Q: The target is an Rrf2 family nitric oxide-sensitive transcriptional repressor from Verrucomicrobiae, with this sequence: MRLSLFSDYSLRVLMFAALKGEAFSLSEVAEAYSISRHHLVKVVNYLAKLGYLETRRGRGGGISLGMPAEEIRIGMVVRRTEDSPIIVECFDPQHNTCPINGSCRLKGALAQAVNAFYETLDRHTLSDLVAGNAGAGMKKQLLPKD

The starting design is a 69-residue minibinder: MNAYELYDEYEELFEKIYEALKDDYIAAVQKKRREEGFSPSDYTDDEIDDWFIFILYEAFLAALEALLQ

A model of the two together, with the target as the first chain:
Amino acid sequence: MRLSLFSDYSLRVLMFAALKGEAFSLSEVAEAYSISRHHLVKVVNYLAKLGYLETRRGRGGGISLGMPAEEIRIGMVVRRTEDSPIIVECFDPQHNTCPINGSCRLKGALAQAVNAFYETLDRHTLSDLVAGNAGAGMKKQLLPKD
Amino acid sequence: MNAYELYDEYEELFEKIYEALKDDYIAAVQKKRREEGFSPSDYTDDEIDDWFIFILYEAFLAALEALLQ
């Protein structure tokens, strides 16, 4: 199983925003992760449309969290940034060639595993991910000291 | 297909347009600010550039949406 780059980058930008705690530039987060601004501009634009980020023009503006980090559920972020959680052919009704699709017990077991994946992620908020010693470590790596 | 998906097909074009226009955009913004008496240190070229990419991206999406009508 692999998250899309869009979901991966979405989670990275959100963690950066939570760790920064104030407005930041696209260049800052792009440099911190070594990701091109052209890839991140669409990520930030989409997260802002969802309300997870906000953007402000002008001096002292930039990108910031659009809602409290403790209200951002990680599984919901992944659901909203993944086009399809298709991990096997039989989850894709347009491309499923499996002859036993209607009675397949494996399909049912995999559906339960996918649901458990999202339920596990939804036990965590963005605030949880950046808290404590783990958060201090990430902040040191992503936000160099002045 | 939506404009976000279509952007992936045209991302190289977006990059070309951005690179072709960014210096002229920055210069125009700073020229207008000088004429109004503002200091360059109050809004730097890098800050203008970071905002320009969002402006251009939004305009580019709107253009792609028009193609999908």
């Amino acid at each position: 199983m692999r998250l899309s780059l869009f979901s991966d980058y979405s989670l990275r930008v959100l963690m950066f925003a939570a760790l920064k705690g104030e407005a930041f530039s696209l260049s800052e987060v792009a440099e911190a992760y070594s990701i091109s601004r052209h890839h991140l501009v669409k990520v930030v634009n989409y997260l802002a449309k969802l309300g997870y980020l906000e953007t402000r023009r002008g001096r002292g503006g930039g990108i910031s969290l659009g809602m409290p980090a403790e209200e951002i559920r990680i599984g919901m972020v992944v659901r909203r940034t993944e086009d399809s959680p298709i991990i096997v052919e039989c989850f894709d009704p347009q491309h499923n060639t499996c002859p036993i699709n209607g009675s397949c017990r494996l399909k049912g077991a995999l559906a339960q595993a996918v649901n458990a994946f999202y339920e596990t992620l939804d036990r965590h908020t963005l605030s949880d991910l950046v808290a404590g010693n783990a958060g201090a470590g990430m902040k040191k790596q992503l936000l160099p000291k002045d | 297909m939506n404009a976000y998906e279509l952007y992936d097909e045209y991302e190289e074009l977006f990059e070309k347009i951005y690179e072709a226009l960014k210096d002229d955009y920055i210069a125009a913004v700073q020229k207008k600010r000088r004429e109004e008496g503002f200091s360059p240190s109050d809004y730097t070229d890098d800050e203008i550039d970071d905002w320009f990419i969002f402006i251009l991206y939004e305009a580019f999406l709107a253009a792609l949406e028009a193609l999908l009508q």

Where do the two meet?

A: All structures and binding effects described here are computed predictions, not laboratory measurements. The binder's first helix lies along target His38, His39, Lys42 and Tyr46. Its second helix covers a hydrophobic patch of target Leu26, Val41, Val44 and Ile63, bordered by Ser25, Ser27, Arg37 and Asn45. That helix and the binder loop before it also meet a target loop containing Arg57, Gly58 and Arg59.

Q: What does Glu15Tyr do in the binder's first helix?

A: Glu15 rests against target His38. With tyrosine there, predicted binding is essentially unchanged, so the start remains the working design. Tyr15 keeps the contact and adds a hydrogen bond to the His38 backbone, but binder Tyr7, Glu11 and Asp42 each lose a hydrogen bond. The gain and losses may cancel.

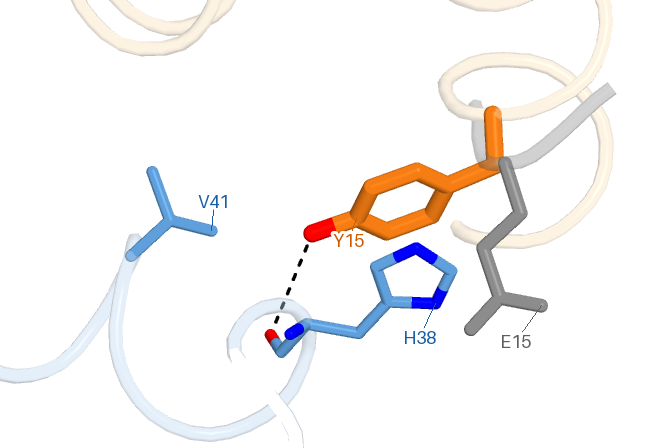
Glu15Tyr beside target His38 and Val41, with the old side chain gray, the new one orange and target residues blue. Throughout, dashed lines are the polar contacts of just the one model drawn; a bond that most other predictions lack is treated as absent in the text.

Q: And Ile53Trp, in the second helix?

A: Ile53 sits against target Leu26, Arg37 and Val41. The mutant ranks far worse and is dropped. It has no reliable modelled placement, so its contacts are unknown, but tryptophan is plausibly too bulky for this space.

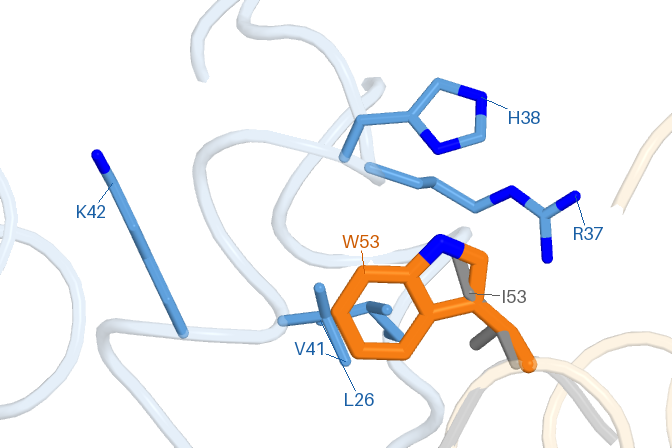
Ile53Trp laid onto the earlier design's pose, among target Leu26, Arg37, His38, Val41 and Lys42.

Q: What about Trp51Gln together with Tyr57Asn?

A: Both are in the second helix, where Trp51 lies along target Thr55, Arg56 and Arg57, and Tyr57 covers target Val41, Lys42 and Asn45. The pair scores about level with the working design and is not kept. Gln51 touches target Arg57 and hydrogen-bonds to the Gly58 backbone, while Asn57 touches target Val41 and bonds to Asn45. New polar contacts may compensate for lost aromatic surface, or one mutation may offset the other.

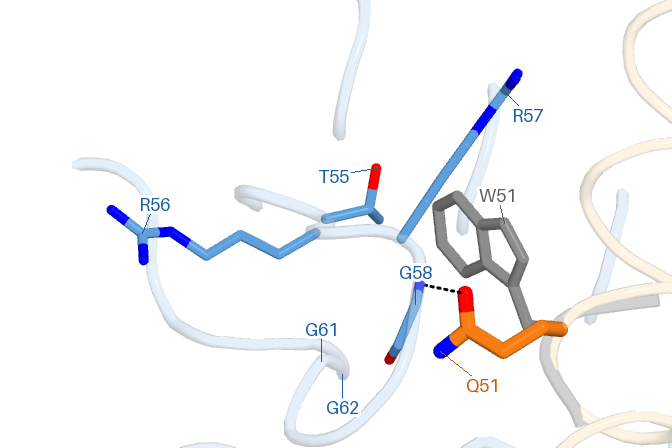
Trp51Gln next to target Thr55, Arg56, Arg57 and Gly58.

Q: How does Asp50Leu fare?

A: Asp50, in the second helix, hydrogen-bonds to target Ser25 and Ser27 and forms a salt bridge with Arg37. Predicted affinity falls, and aspartate stays. The mutant's position on the target is uncertain, though a likely explanation is that leucine's side chain can make none of those polar interactions.

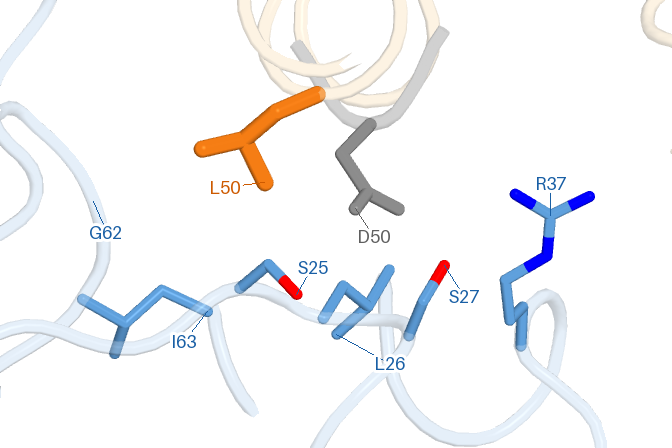
Asp50Leu with target Ser25, Leu26, Ser27 and Arg37.

Q: What happens with Tyr43Gln in the binder's loop?

A: Tyr43 leans on target Gly58 and Arg59. Predicted binding is about the same, and the working design stands. Gln43 makes no lasting target contact, and binder Asp42 loses its backbone hydrogen bond to target Arg59, which suggests that these loop contacts contribute little.

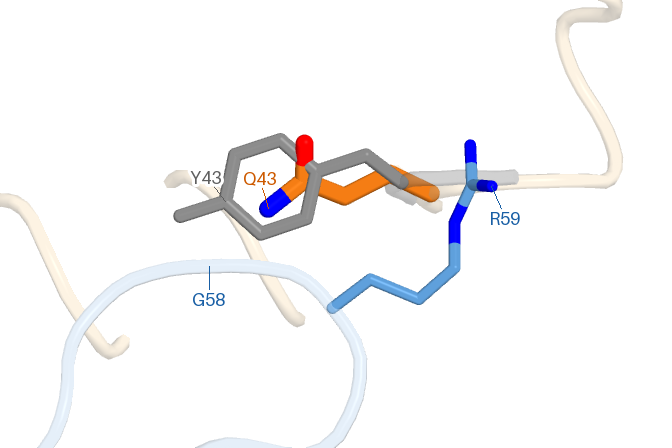
Tyr43Gln near target Gly58 and Arg59.

Q: Suppose Asp50Asn and Trp51His are made together?

A: Asp50 engages the target's two serines and Arg37, and Trp51 spans target Thr55 to Arg57. The modelled interface improves, making this the working design. Asn50 touches target Ser25 and hydrogen-bonds to Arg37 and to both the side chain and backbone of Ser27. His51 retains only the contact with target Arg57. Asparagine seems able to sustain the polar network without a charge, but neither mutation can be credited alone.

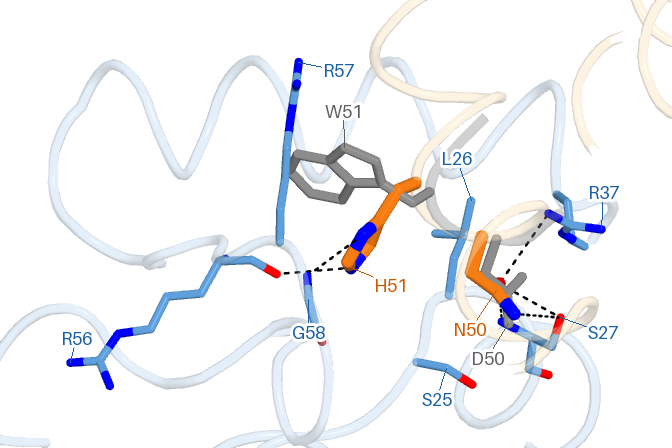
Asp50Asn and Trp51His with target Ser25, Ser27, Arg37 and Arg57.

Q: From there, what does His51Asp do?

A: His51 touches just target Arg57. Predicted affinity rises, and Asp51 is carried forward. It keeps that contact and hydrogen-bonds to the target Gly58 backbone. Binder Glu58 gains a salt bridge with target Arg57, while Asn50 trades its bonds to target Ser27 for one to the Leu26 backbone. A small acidic residue probably suits this arginine-rich loop. Gln51 reaches Gly58 too, so charge may be the distinction, although glutamine appears only in a double mutant.

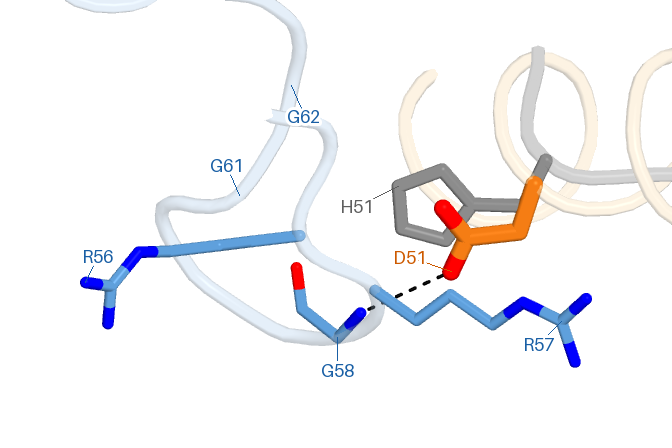
His51Asp beside target Arg56, Arg57 and Gly58.

Q: What about Asp8Pro with Glu11His, in the first helix?

A: Asp8 forms a salt bridge with target Lys42, and Glu11 lies against target His38 and His39, hydrogen-bonding to the latter. The mutant scores far below the working design and is set aside. Pro8 has no stable target contact, His11 only grazes Lys42, and binder Tyr4 and Tyr7 lose interactions too. Proline may distort the helix on top of the loss of both acids, but the two effects cannot be separated.

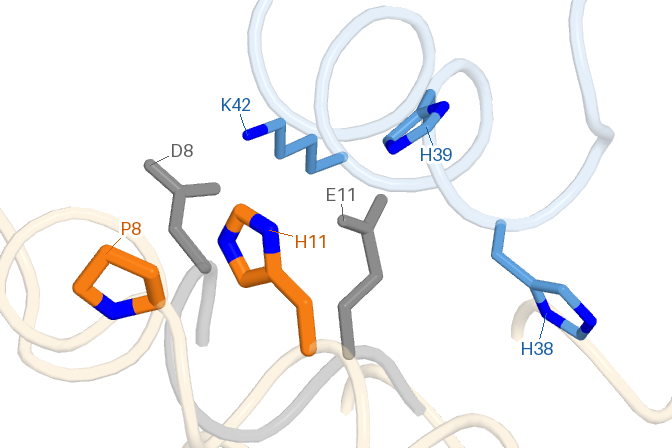
Asp8Pro and Glu11His facing target His38, His39 and Lys42.

Q: And Tyr18His, farther along that helix?

A: Tyr18 touches and hydrogen-bonds to target Arg37. Predicted binding is improved, so His18 joins the working design. It switches to target His38, resting against it and forming a hydrogen bond, while binder Asn50 bonds to target Ser27 and Arg37. The smaller ring may fit better beside His38 and leave Arg37 freer to meet Asn50.

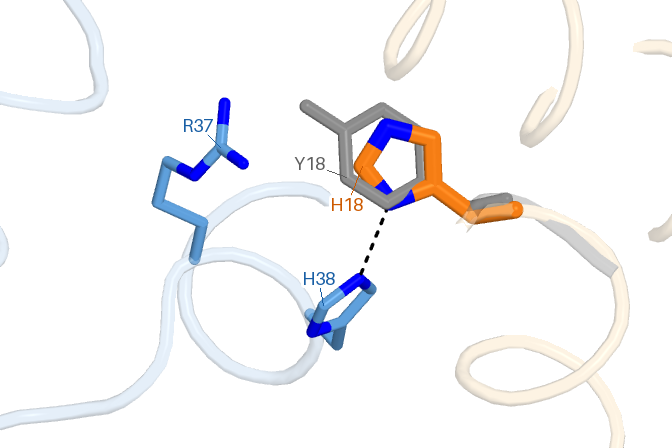
Tyr18His with target Arg37 and His38.

Q: Does reversing a charge with Glu5Lys matter?

A: Glu5, early in the first helix, sits near target Asp83, another negative charge. The mutant ranks about the same, and Glu5 stays. Lys5 does form a salt bridge with Asp83, but an ion pair at the edge of an interface may be worth little when water competes for both partners.

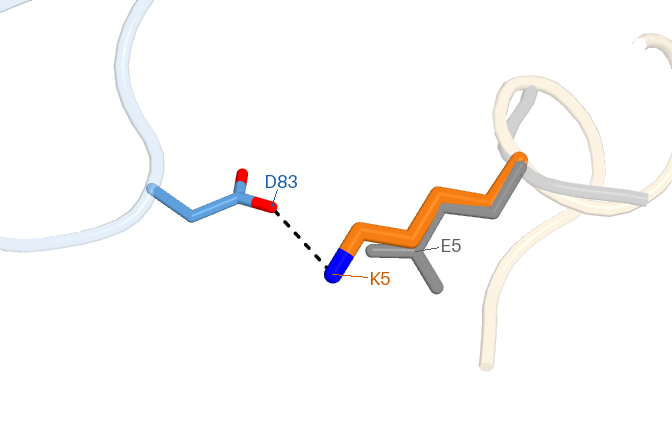
Glu5Lys opposite target Asp83.

Q: How about His18Arg combined with Tyr57Thr?

A: His18 bonds to target His38, and Tyr57 covers target Val41, Lys42 and Asn45. The modelled interface deteriorates sharply, so neither is kept. Arg18 gives up His38 and brings a positive charge close to target Arg37, while Thr57 reaches only Val41. Repulsion and lost packing could both contribute.

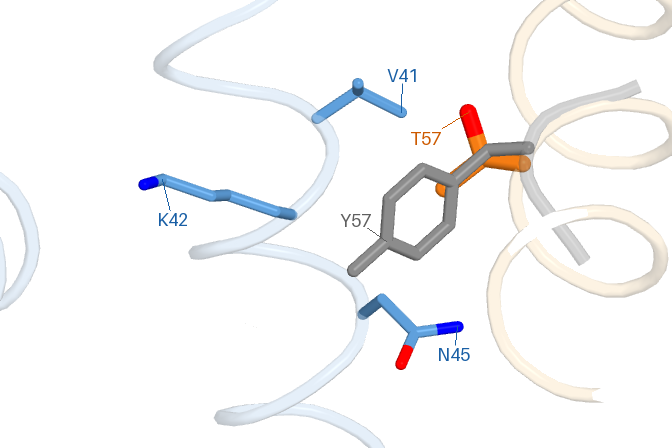
Tyr57Thr beside target Val41, Lys42 and Asn45.

Q: What do Glu47Gln and Ile53Phe do together?

A: In the second helix, Glu47 only brushes target Gly60, whereas Ile53 now nestles against target Leu26, Arg37 and His38. Predicted affinity falls steeply, and the pair is dropped. Gln47 remains peripheral. Phe53 keeps isoleucine's partners and adds target Val41, yet binder His18 loses its bond to target His38, and binder Tyr4 and Glu11 lose contacts. The larger ring may displace the first helix, which would fit the Ile53Trp result, though this mutant does not isolate it.

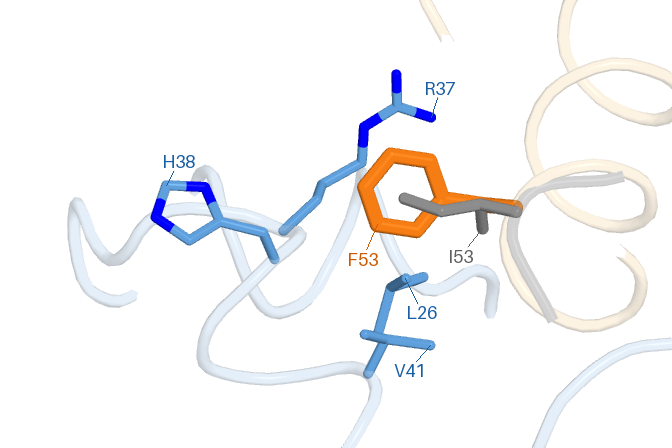
Ile53Phe among target Leu26, Arg37, His38 and Val41.

Q: What is the effect of Asp49Met?

A: Asp49, also in the second helix, makes a salt bridge with target Arg37. Predicted binding is reduced, so aspartate is retained. Met49 hardly reaches Arg37, and binder Asn50 loses its bonds to that arginine and the target Ser27 backbone. Binder Glu19 pairs with Arg37 instead, apparently without making up the loss. Asp49 may hold the arginine in place for its neighbor.

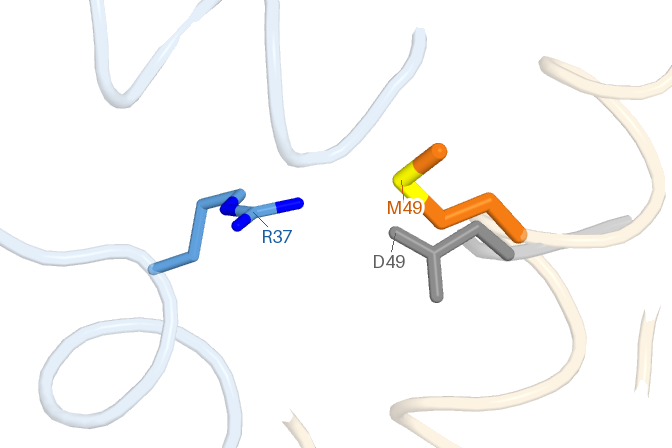
Asp49Met next to target Arg37.

Q: And Asn50Leu, one position along?

A: Asn50 hydrogen-bonds to target Ser27 and Arg37. This mutant ranks worse and is not carried forward. Leu50 only skims the target, while binder Ile53 loses target Leu26 and His38, and binder Phe54 loses target Ile63. As with Asp50Leu, the position appears to need a hydrogen-bonding side chain.

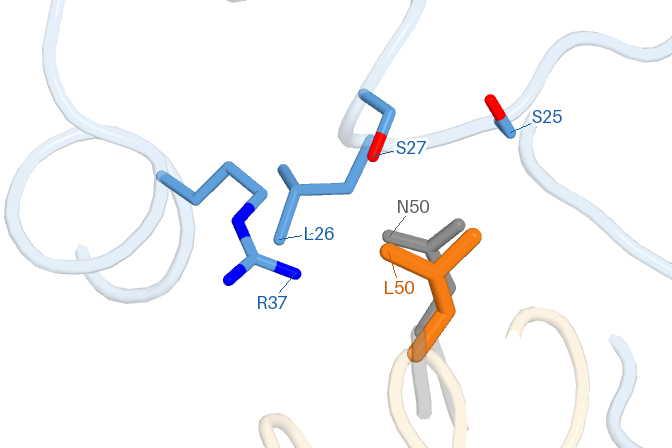
Asn50Leu with target Ser25, Leu26, Ser27 and Arg37.

Q: What about Phe14Ile plus Tyr57Arg?

A: Phe14, in the first helix, rests on target His38, and Tyr57 lies across target Val41, Lys42 and Asn45. The pair scores far below the working design, which stays as it is. Ile14 makes no persistent contact, the new arginine retains Val41 and Lys42 but not Asn45, and binder Tyr4 slips off target Tyr46. Losing either ring, or placing a positive charge beside Lys42, could be responsible.

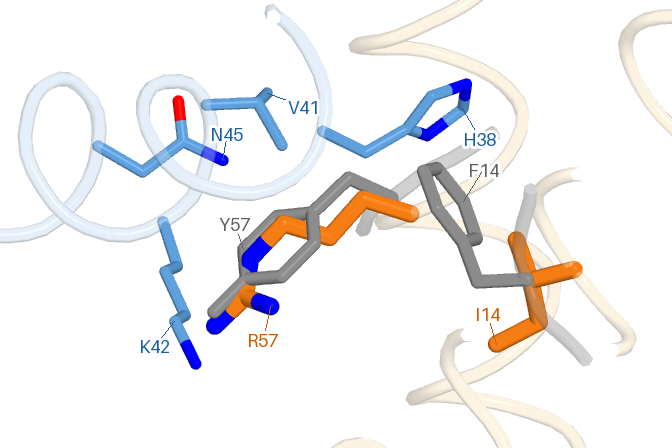
Phe14Ile and Tyr57Arg with target His38, Val41, Lys42 and Asn45.

Q: What does removing a hydroxyl with Tyr4Phe do?

A: Tyr4 lies against target Lys42 and Tyr46, and its backbone hydrogen-bonds to Lys42. Predicted binding is effectively unchanged, so tyrosine stays. Phe4 preserves those contacts and also touches target Phe6, while binder Glu58 loses its salt bridge. The hydroxyl seems dispensable.

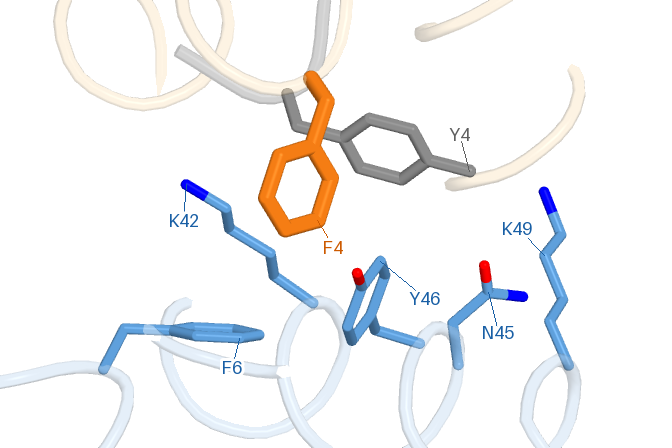
Tyr4Phe near target Phe6, Lys42 and Tyr46.

Q: How does Glu58Trp fare?

A: Glu58, in the second helix, hydrogen-bonds to target Asn45 and pairs with target Arg57. The modelled interface deteriorates, and glutamate is kept. Trp58 makes only glancing contact with either residue, so it probably sacrifices the polar interactions for little packing in return.

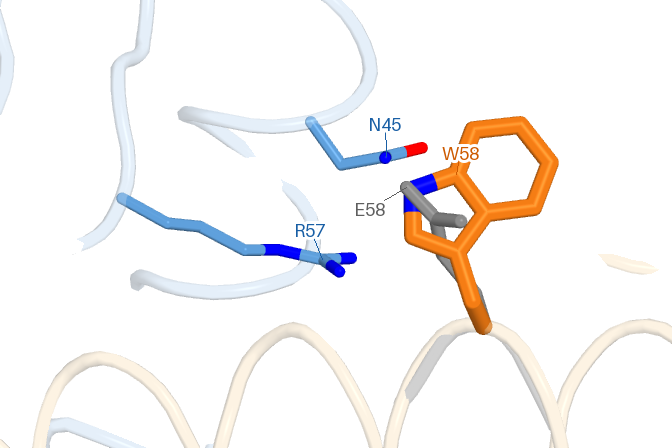
Glu58Trp with target Asn45 and Arg57.

Q: Which design comes out best overall?

A: The working design carrying Tyr18His, Asp50Asn and Trp51Asp ranks far better than the start, and its interface is predicted with confidence. Its sequence is: MNAYELYDEYEELFEKIHEALKDDYIAAVQKKRREEGFSPSDYTDDEIDNDFIFILYEAFLAALEALLQ

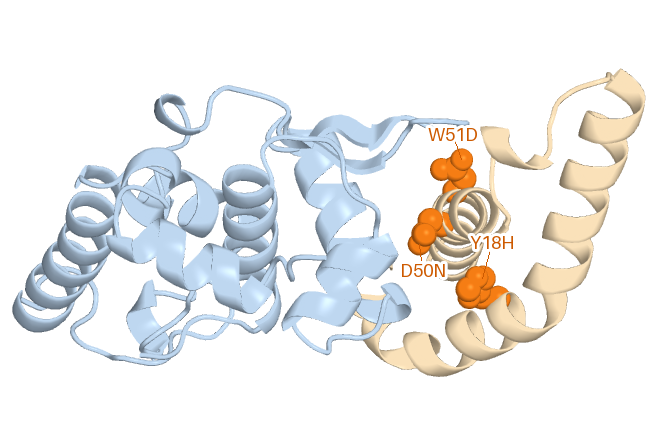
The whole final complex, with the target pale blue, the binder pale orange and side chains that differ from the start as orange spheres.

Q: So what does this target want from a binder?

A: The predictions favor a closely fitted hydrophobic center surrounded by polar and acidic side chains. Binder Ile53 and Phe54 cover the patch around target Leu26, although Phe54 is supported by its contacts alone. Around them, the favored binder residues are acidic Asp49 for target Arg37, polar Asn50 for target Ser27 and Arg37, small acidic Asp51 for the target's Arg57 loop, and Glu58 for target Asn45 and Arg57. In the first helix, His18 suits target His38. Binder Asp8, Glu11, Phe14 and Tyr57 look worth retaining, but that evidence comes from double mutants, and Asn57 is tolerated alongside Gln51.

The predictions disfavor large aromatics at binder position 53 and hydrophobic replacements at 49, 50 and 58. Less certainly, they argue against proline in the first helix and arginine near target Arg37 or Lys42. The substitutions at binder positions 4, 5, 15 and 43 make little difference, even when they add a hydrogen bond or a salt bridge.